Substitutions in a nanobody against a PqqD family protein

The target was a PqqD family protein from Candidatus Helarchaeota archaeon.

Target sequence: MIIEDYALKPSHLGEKVGLNAAERTIFLKNEDGNVSEVLPLVYILWRKANGVNSLEDIIEYTIQRTQKKRDFVVKIVTDVFSNLKENKLIDI

Starting nanobody, numbered sequentially along the chain: QVQLQESGGGLVEAGGSLRLSCLGSGLFDDFAVVGWFRQAPGKEREFVASIDLVLDSTNYADSVKGRFTISRDNAKNTVYLQMSSLKPEDTAVYYCAGRDFFSRYVWGQGTQVTVSS

Computed backbone of the complex, before any changes:
Amino acid sequence: MIIEDYALKPSHLGEKVGLNAAERTIFLKNEDGNVSEVLPLVYILWRKANGVNSLEDIIEYTIQRTQKKRDFVVKIVTDVFSNLKENKLIDI
Amino acid sequence: QVQLQESGGGLVEAGGSLRLSCLGSGLFDDFAVVGWFRQAPGKEREFVASIDLVLDSTNYADSVKGRFTISRDNAKNTVYLQMSSLKPEDTAVYYCAGRDFFSRYVWGQGTQVTVSS
């Protein structure tokens, strides 16, 4: 899936069900019961998808947090949300 | 497909230093985290150090803090593990691993580090 409309307002699905402190990862469970192990930035972006923040808002947040160039951040955010959709962890 | 290649292993005396390198085409495009793990004979593979390539944060196992430093060279698609004050218990095969945002791993072949008394 290619995400091109940054006015979209995604909503996360599923729930956080645990973490791996040694490897600094988070477990997210979708409604089918499938668990994804994700890195902290994915968890943060998943939480930011609250039905109110647009993709543009989330991109700007991520630029400020990482101090990376916009084109790099856009690639990361869109790739992360595409994968979240594939894993049924986001409504977009 | 991205493949990781470690180098820099060898035999070194206790108290010495060694720098491991992890090279992979697309290393910084395909992975969110690059890390080092090690496995001594008869033991399970254990975490050593990692660098988050987006957030620029590092993480170290307690057993290596203050002695090992992980770093990156974006131009060379390379991550380094600088090992100092080496001890015989650091003897192991050291593996580089790339990890994407969804915790899918790619492992290198490993490089032997042997620390003699």

All structures and binding effects described here were predicted by computation, and none was measured.

The first trial made L55->F/F101->L/F102->R/R104->T in the starting design, the initial baseline. In CDR3, F101 packed against the target's L39, L41, V42, I76 and V80 and shared a backbone hydrogen bond with L39, while F102 lay against V38, V42, N83 and L84. L55 in CDR2 grazed the target's R65 and T66, and R104 grazed N83. All told, the variant was predicted to bind far more weakly. It had no reliable pose and was dropped. Removing both rings from a largely nonpolar surface and introducing a charge there was a plausible cause, though no substitution was isolated.

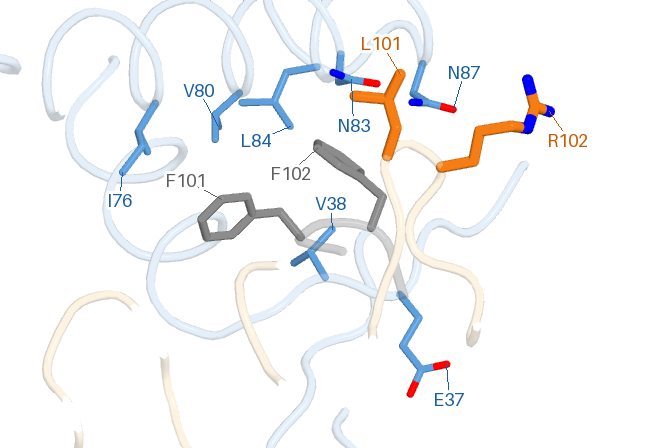
F101->L/F102->R laid onto the baseline pose near target V38, I76, V80 and L84, with old side chains gray, new ones orange and target residues blue. The close-ups each come from a single predicted structure, whose polar contacts are dashed; the text goes by what most predictions agree on, which may be fewer bonds.

The second trial made only F102->S, removing the ring that met the target's V38, V42, N83 and L84. Relative to the baseline, this gave a much poorer predicted binder, which was discarded. The complex could not be modelled with confidence. A small, polar serine presumably left uncovered the hydrophobic surface that phenylalanine had buried.

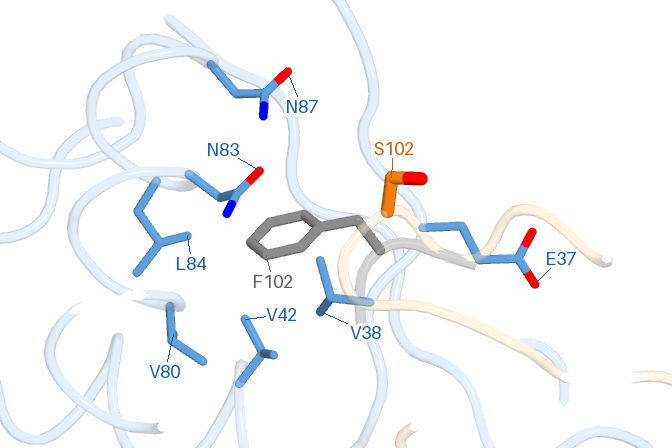
F102->S laid onto the baseline pose near target V38, V42, N83 and L84.

The third trial made S103->K in CDR3, where serine rested against the target's strand residue E37 and hydrogen bonded to its backbone. The binder's predicted hold on the target was stronger, and the variant became the baseline. Lysine kept the packing on E37 without the hydrogen bond. Elsewhere, F101 lost its backbone bond to L39 and its contact with V80, and F102 lost V38. A positive charge beside a glutamate may have helped, but no salt bridge appeared, and the contacts alone did not explain the gain.

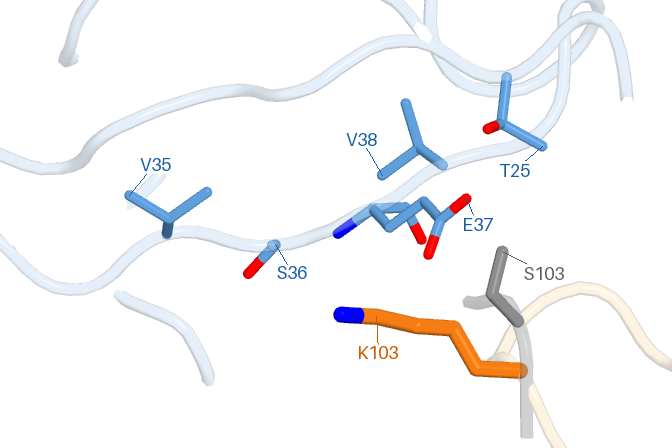
S103->K beside target S36, E37 and V38.

The fourth trial made T58->Y/F102->N/K103->S. The backbone of T58 in CDR2 hydrogen bonded to the target's R24, F102 now packed on N83, and K103 on E37. The predicted consequence for complex formation was a large loss. No dependable pose emerged, and the variant was set aside. It undid the previous gain and again made position 102 polar, either of which could have contributed, while the tyrosine's role remained unknown.

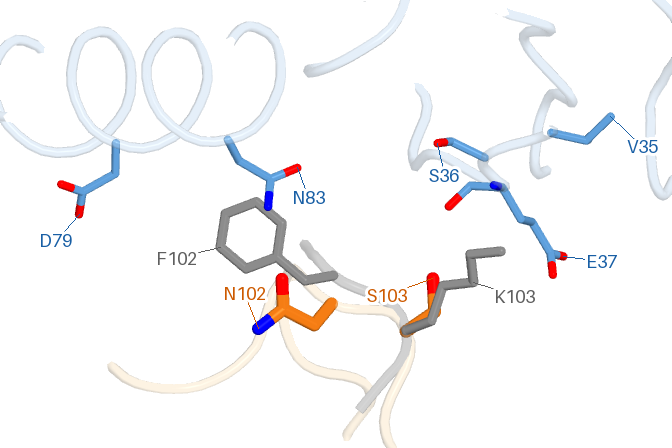
F102->N/K103->S laid onto the baseline pose near target E37, D79 and N83.

The fifth trial made F102->Q, replacing the ring beside the target's N83 with an amide. One would expect this variant to bind far more weakly than the baseline, which stayed in place. Its position on the target was uncertain. Glutamine is longer than serine and could in principle hydrogen bond to N83, so its similar result suggested that the site needed a broad nonpolar face.

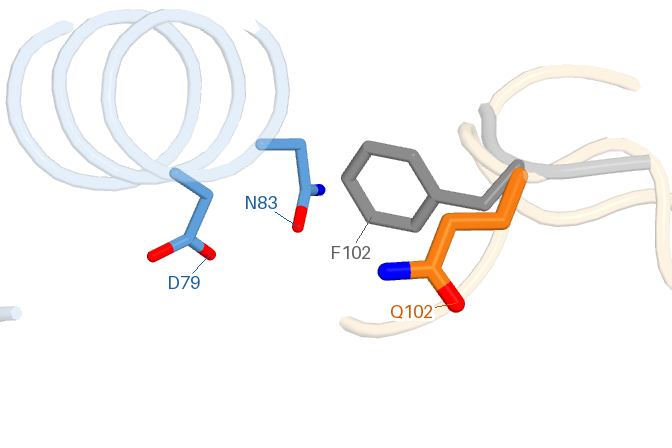
F102->Q near target D79 and N83.

The sixth trial made L55->V/D56->E/N59->S/R99->Y. In CDR2, L55 packed on the target's L41, D56 formed a salt bridge with K68, and N59 lay against R24, hydrogen bonding to it and to the backbone of A22. R99 in CDR3 paired with E23 and packed on L39. The computed effect on binding was strongly unfavorable. The variant yielded no trustworthy pose and was not kept. Changing the reach of the CDR2 side chains while removing the charge opposite E23 may have disturbed too many partners at once.

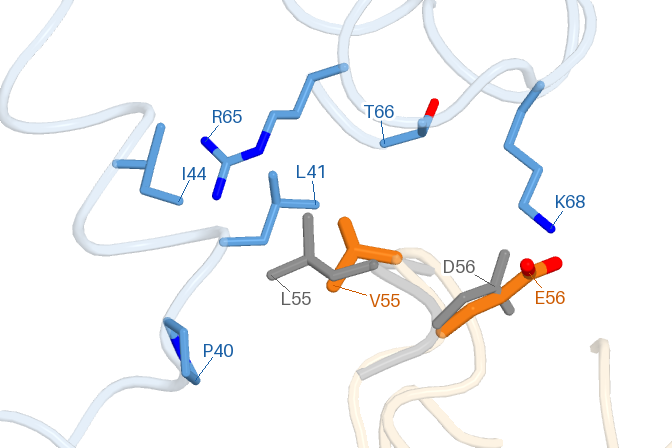
L55->V/D56->E laid onto the baseline pose near target L41, T66 and K68.

The seventh trial made N59->E, at the asparagine that bonded to the target's R24 and the A22 backbone. Overall, the variant was predicted to bind much more weakly, and it was dropped. No convincing complex was obtained, although glutamate might seem a natural partner for arginine. It is longer than asparagine and cannot donate a hydrogen bond, so the amide's particular geometry may have mattered more than charge pairing.

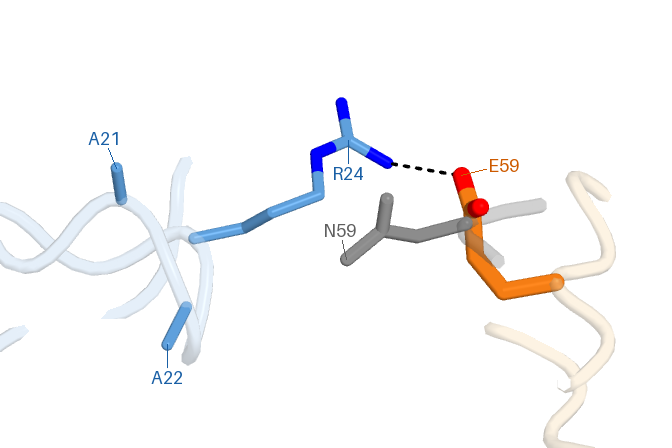
N59->E near target A21, A22 and R24.

The eighth trial made R104->K at a CDR3 position with no lasting target contact. Compared with the baseline, this made a better predicted binder and was carried forward. Lysine kept the positive charge and also stayed clear of the target, so the contacts offered no explanation.

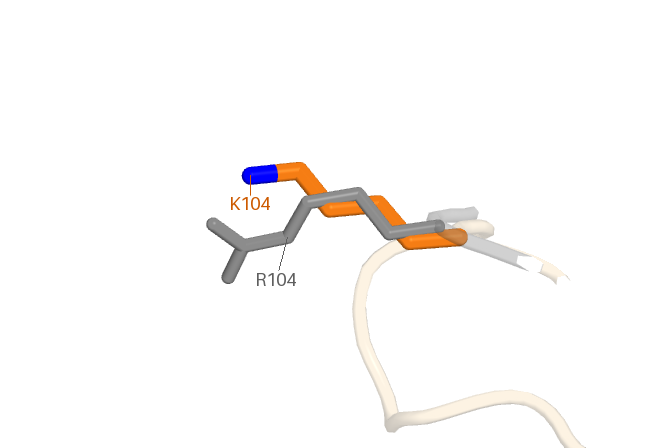
R104->K, with no target residue close enough to draw.

The ninth trial made D29->G in CDR1, where aspartate had no stable partner on the target. The modelled hold on the target was weaker, and the baseline kept D29. Glycine found no partner either. Added loop flexibility could have carried a cost, but nothing at the interface accounted for the result.

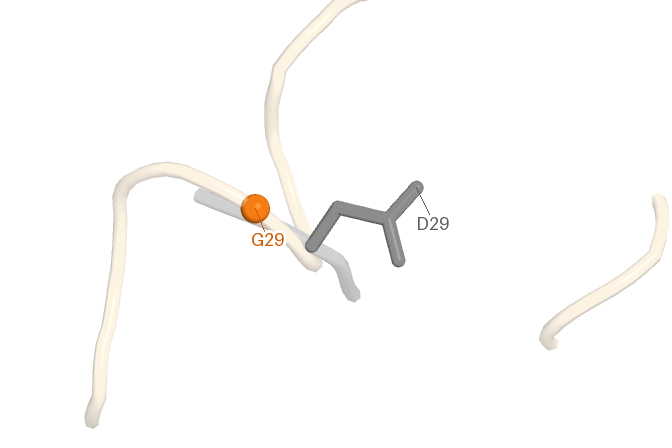
D29->G, with no target residue within drawing range.

The tenth trial made A32->V/L55->F/R99->Y/Y105->F. A32 in CDR1 brushed the target's L39, L55 packed on L41, R99 packed on L39, and Y105 in CDR3 hydrogen bonded to E23. For complex formation, the prediction was a large loss, and the variant was discarded. Several contacts nevertheless formed: V32 packed on L39, F55 on L41 and T66, F101 regained its backbone bond to L39, and K103 made a salt bridge with E23. Against that, Y99 only skimmed L39, and F105, lacking the hydroxyl, lost E23. The binder's F37, F47 and V54 also came away from E23, A22 and L41, respectively. The extra nonpolar bulk may have improved local packing at the expense of the wider fit.

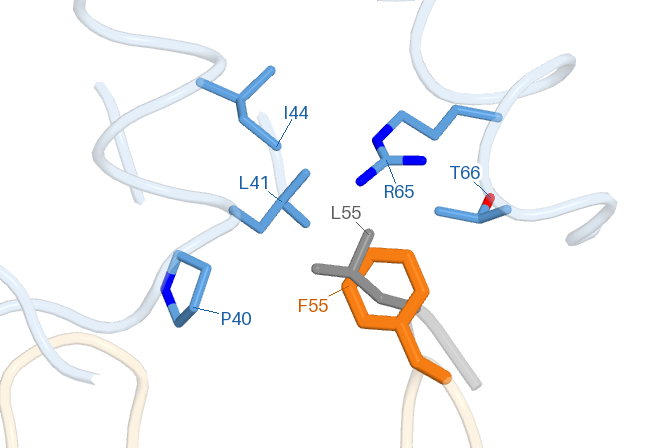
L55->F near target L41, R65 and T66.

The eleventh trial made D29->G/D30->S/D100->T. Neither D29 nor D30 in CDR1 touched the target consistently, and D100 in CDR3 grazed L39. This variant would be expected to bind more tightly, and it became the baseline. The pose shifted, bringing G29 lightly against the target's helical F72, K75, I76 and D79, while S30 hydrogen bonded to D79 and T100 still grazed L39. The binder's F28 and framework R72 gained packing on the target's F72, and the V54 backbone bonded to K68. Meanwhile, the binder's V33, F37 and F47 left L39, E23 and A22. Shedding negative charge may have let CDR1 approach the acidic D79. Since D29->G alone had been unfavorable, the predicted gain apparently required one or both of the accompanying substitutions.

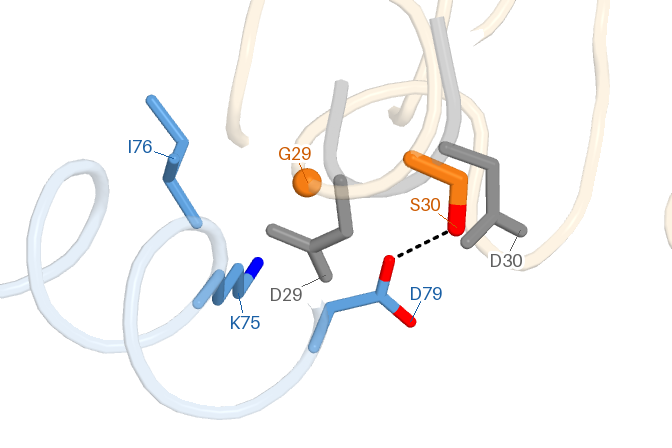
D29->G/D30->S near target K75, I76 and D79, with the old binder laid onto the new pose.

The twelfth trial made L53->I/D56->L/T100->D/F102->L. L53 in CDR2 brushed the target's K68 and F72, D56 paired with K68, T100 grazed L39, and F102 sat among V38, V42, V80, N83 and L84. The predicted effect on binding was highly unfavorable. The variant had no well-defined pose and was not retained. Leucine may have been too small to replace the ring, but the loss of the K68 salt bridge and the restored charge at position 100 prevented a clean reading.

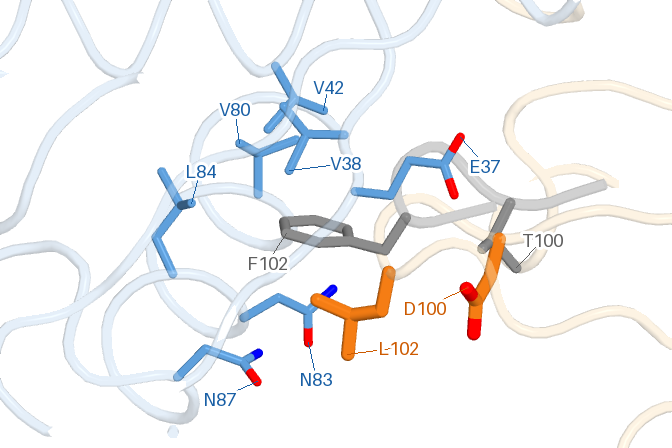
T100->D/F102->L near target V38, V42, V80 and L84.

The thirteenth trial made S30->T/L55->G/S57->T/R99->K. S30 hydrogen bonded to the target's D79, L55 and S57 in CDR2 had no persistent contacts, and R99 lightly touched E23 and L39. Taken together, the substitutions were predicted to strengthen binding, and all joined the baseline. T30 merely grazed D79, K99 grazed L39, G55 and T57 stayed off the target, and the binder's R72 lost its packing on F72. The contacts therefore did not explain the gain, though glycine might have eased the CDR2 turn.

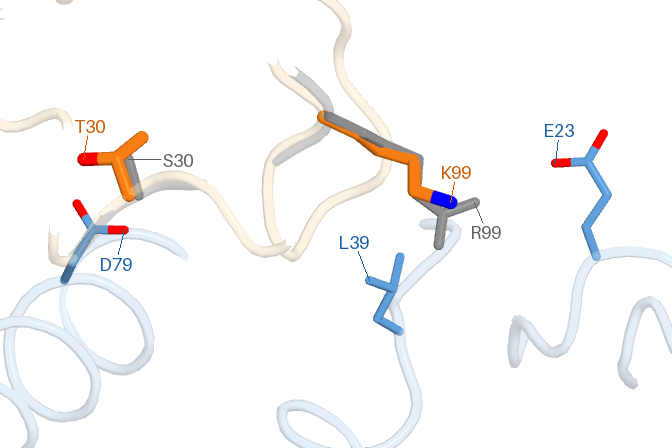
S30->T/R99->K near target E23, L39 and D79.

The fourteenth trial made F28->G/L53->F/F102->P. F28 in CDR1 packed on the target's F72, L53 skimmed K68 and F72, and F102 covered V38, V42, V80, N83 and L84. Against the baseline, this was a far poorer predicted binder and was dropped. It could not be placed reliably on the target. Stripping aromatic packing from both loops was a likely cause, and proline may also have distorted CDR3.

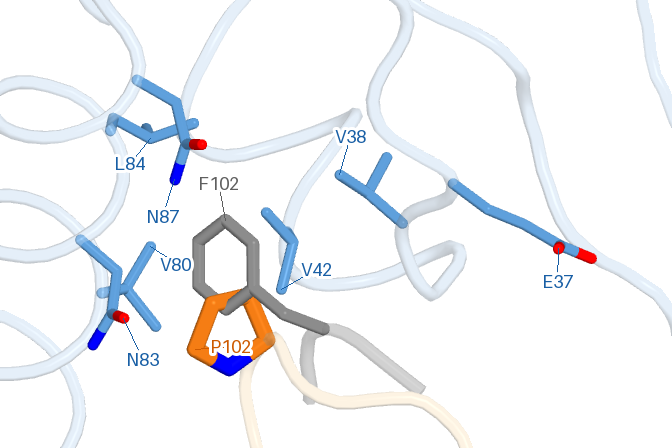
F102->P near target V38, V42, V80 and L84.

The fifteenth trial made F28->Y, adding a hydroxyl to the ring that packed on the target's F72. The binder's computed hold was weaker, so phenylalanine stayed. Tyrosine lost the F72 packing and only brushed K75. The hydroxyl's bulk or its need for a polar partner probably displaced the ring.

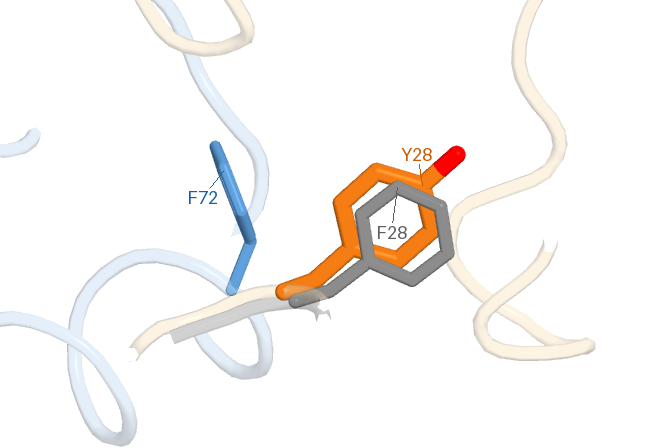
F28->Y beside target F72.

The sixteenth trial made G29->S/G55->S/Y105->L. G29 lay lightly against the target's F72, K75, I76 and D79, G55 had no regular contact, and Y105 grazed E23. The predicted result for complex formation was a large loss, and the baseline stood. S29 packed on K75, while S55 and L105 made no lasting contact. Serine may have crowded the helix or restricted either loop, but those effects could not be separated from the loss of tyrosine.

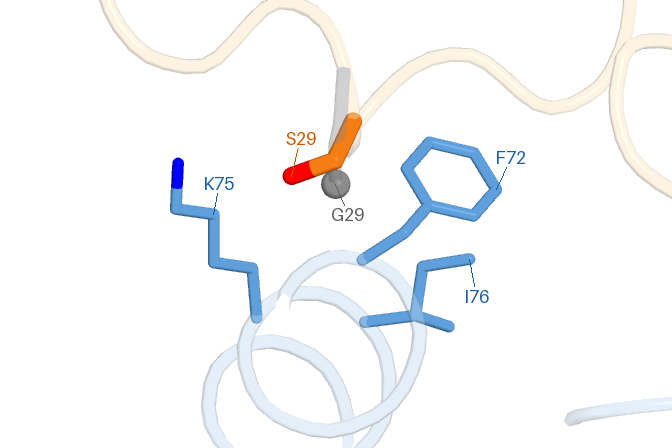
G29->S near target F72, K75 and I76.

The best design came from the thirteenth trial and was predicted to bind far better than the start, with a confidently modelled interface. It carried D29->G/D30->T/L55->G/S57->T/R99->K/D100->T/S103->K/R104->K.

Final sequence: QVQLQESGGGLVEAGGSLRLSCLGSGLFGTFAVVGWFRQAPGKEREFVASIDLVGDTTNYADSVKGRFTISRDNAKNTVYLQMSSLKPEDTAVYYCAGKTFFKKYVWGQGTQVTVSS

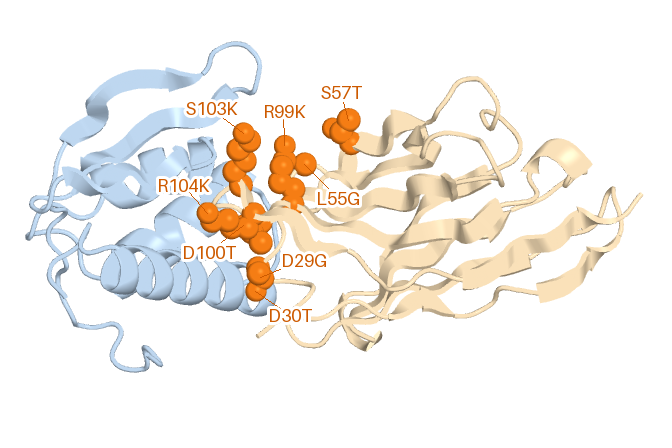
The final complex, with the target pale blue, the binder pale orange and side chains that differ from the start as orange spheres.

The predictions favored a hydrophobic CDR3 center. In the final model, the binder's F101 packed on the target's L41, V42 and I76 and made a backbone hydrogen bond with L39, while F102 covered V38, V42, V80, N83 and L84. The case for phenylalanine was strongest at 102, where every variant replacing it lost a reliable pose, including the single polar substitutions. Position 101 was changed only in combination. In CDR1, phenylalanine was preferred to tyrosine at 28, against the target's F72.

Around that center, the predictions favored complementary charges. The binder's K103 formed salt bridges with E23 and E37, and D56 formed one with K68, although D56 was never tested alone and the binder's R72 left a like charge close to K68. V54 packed on T66 and bonded to K68 through its backbone. Small uncharged residues at 29 and 30, near the target's D79, were favored as part of a set with T100, and lysine was preferred to arginine at 104 for no visible reason. The predictions argued against polar residues at 102, tyrosine at 28, glycine at 29 on its own and, at least in the earlier pose, glutamate at 59.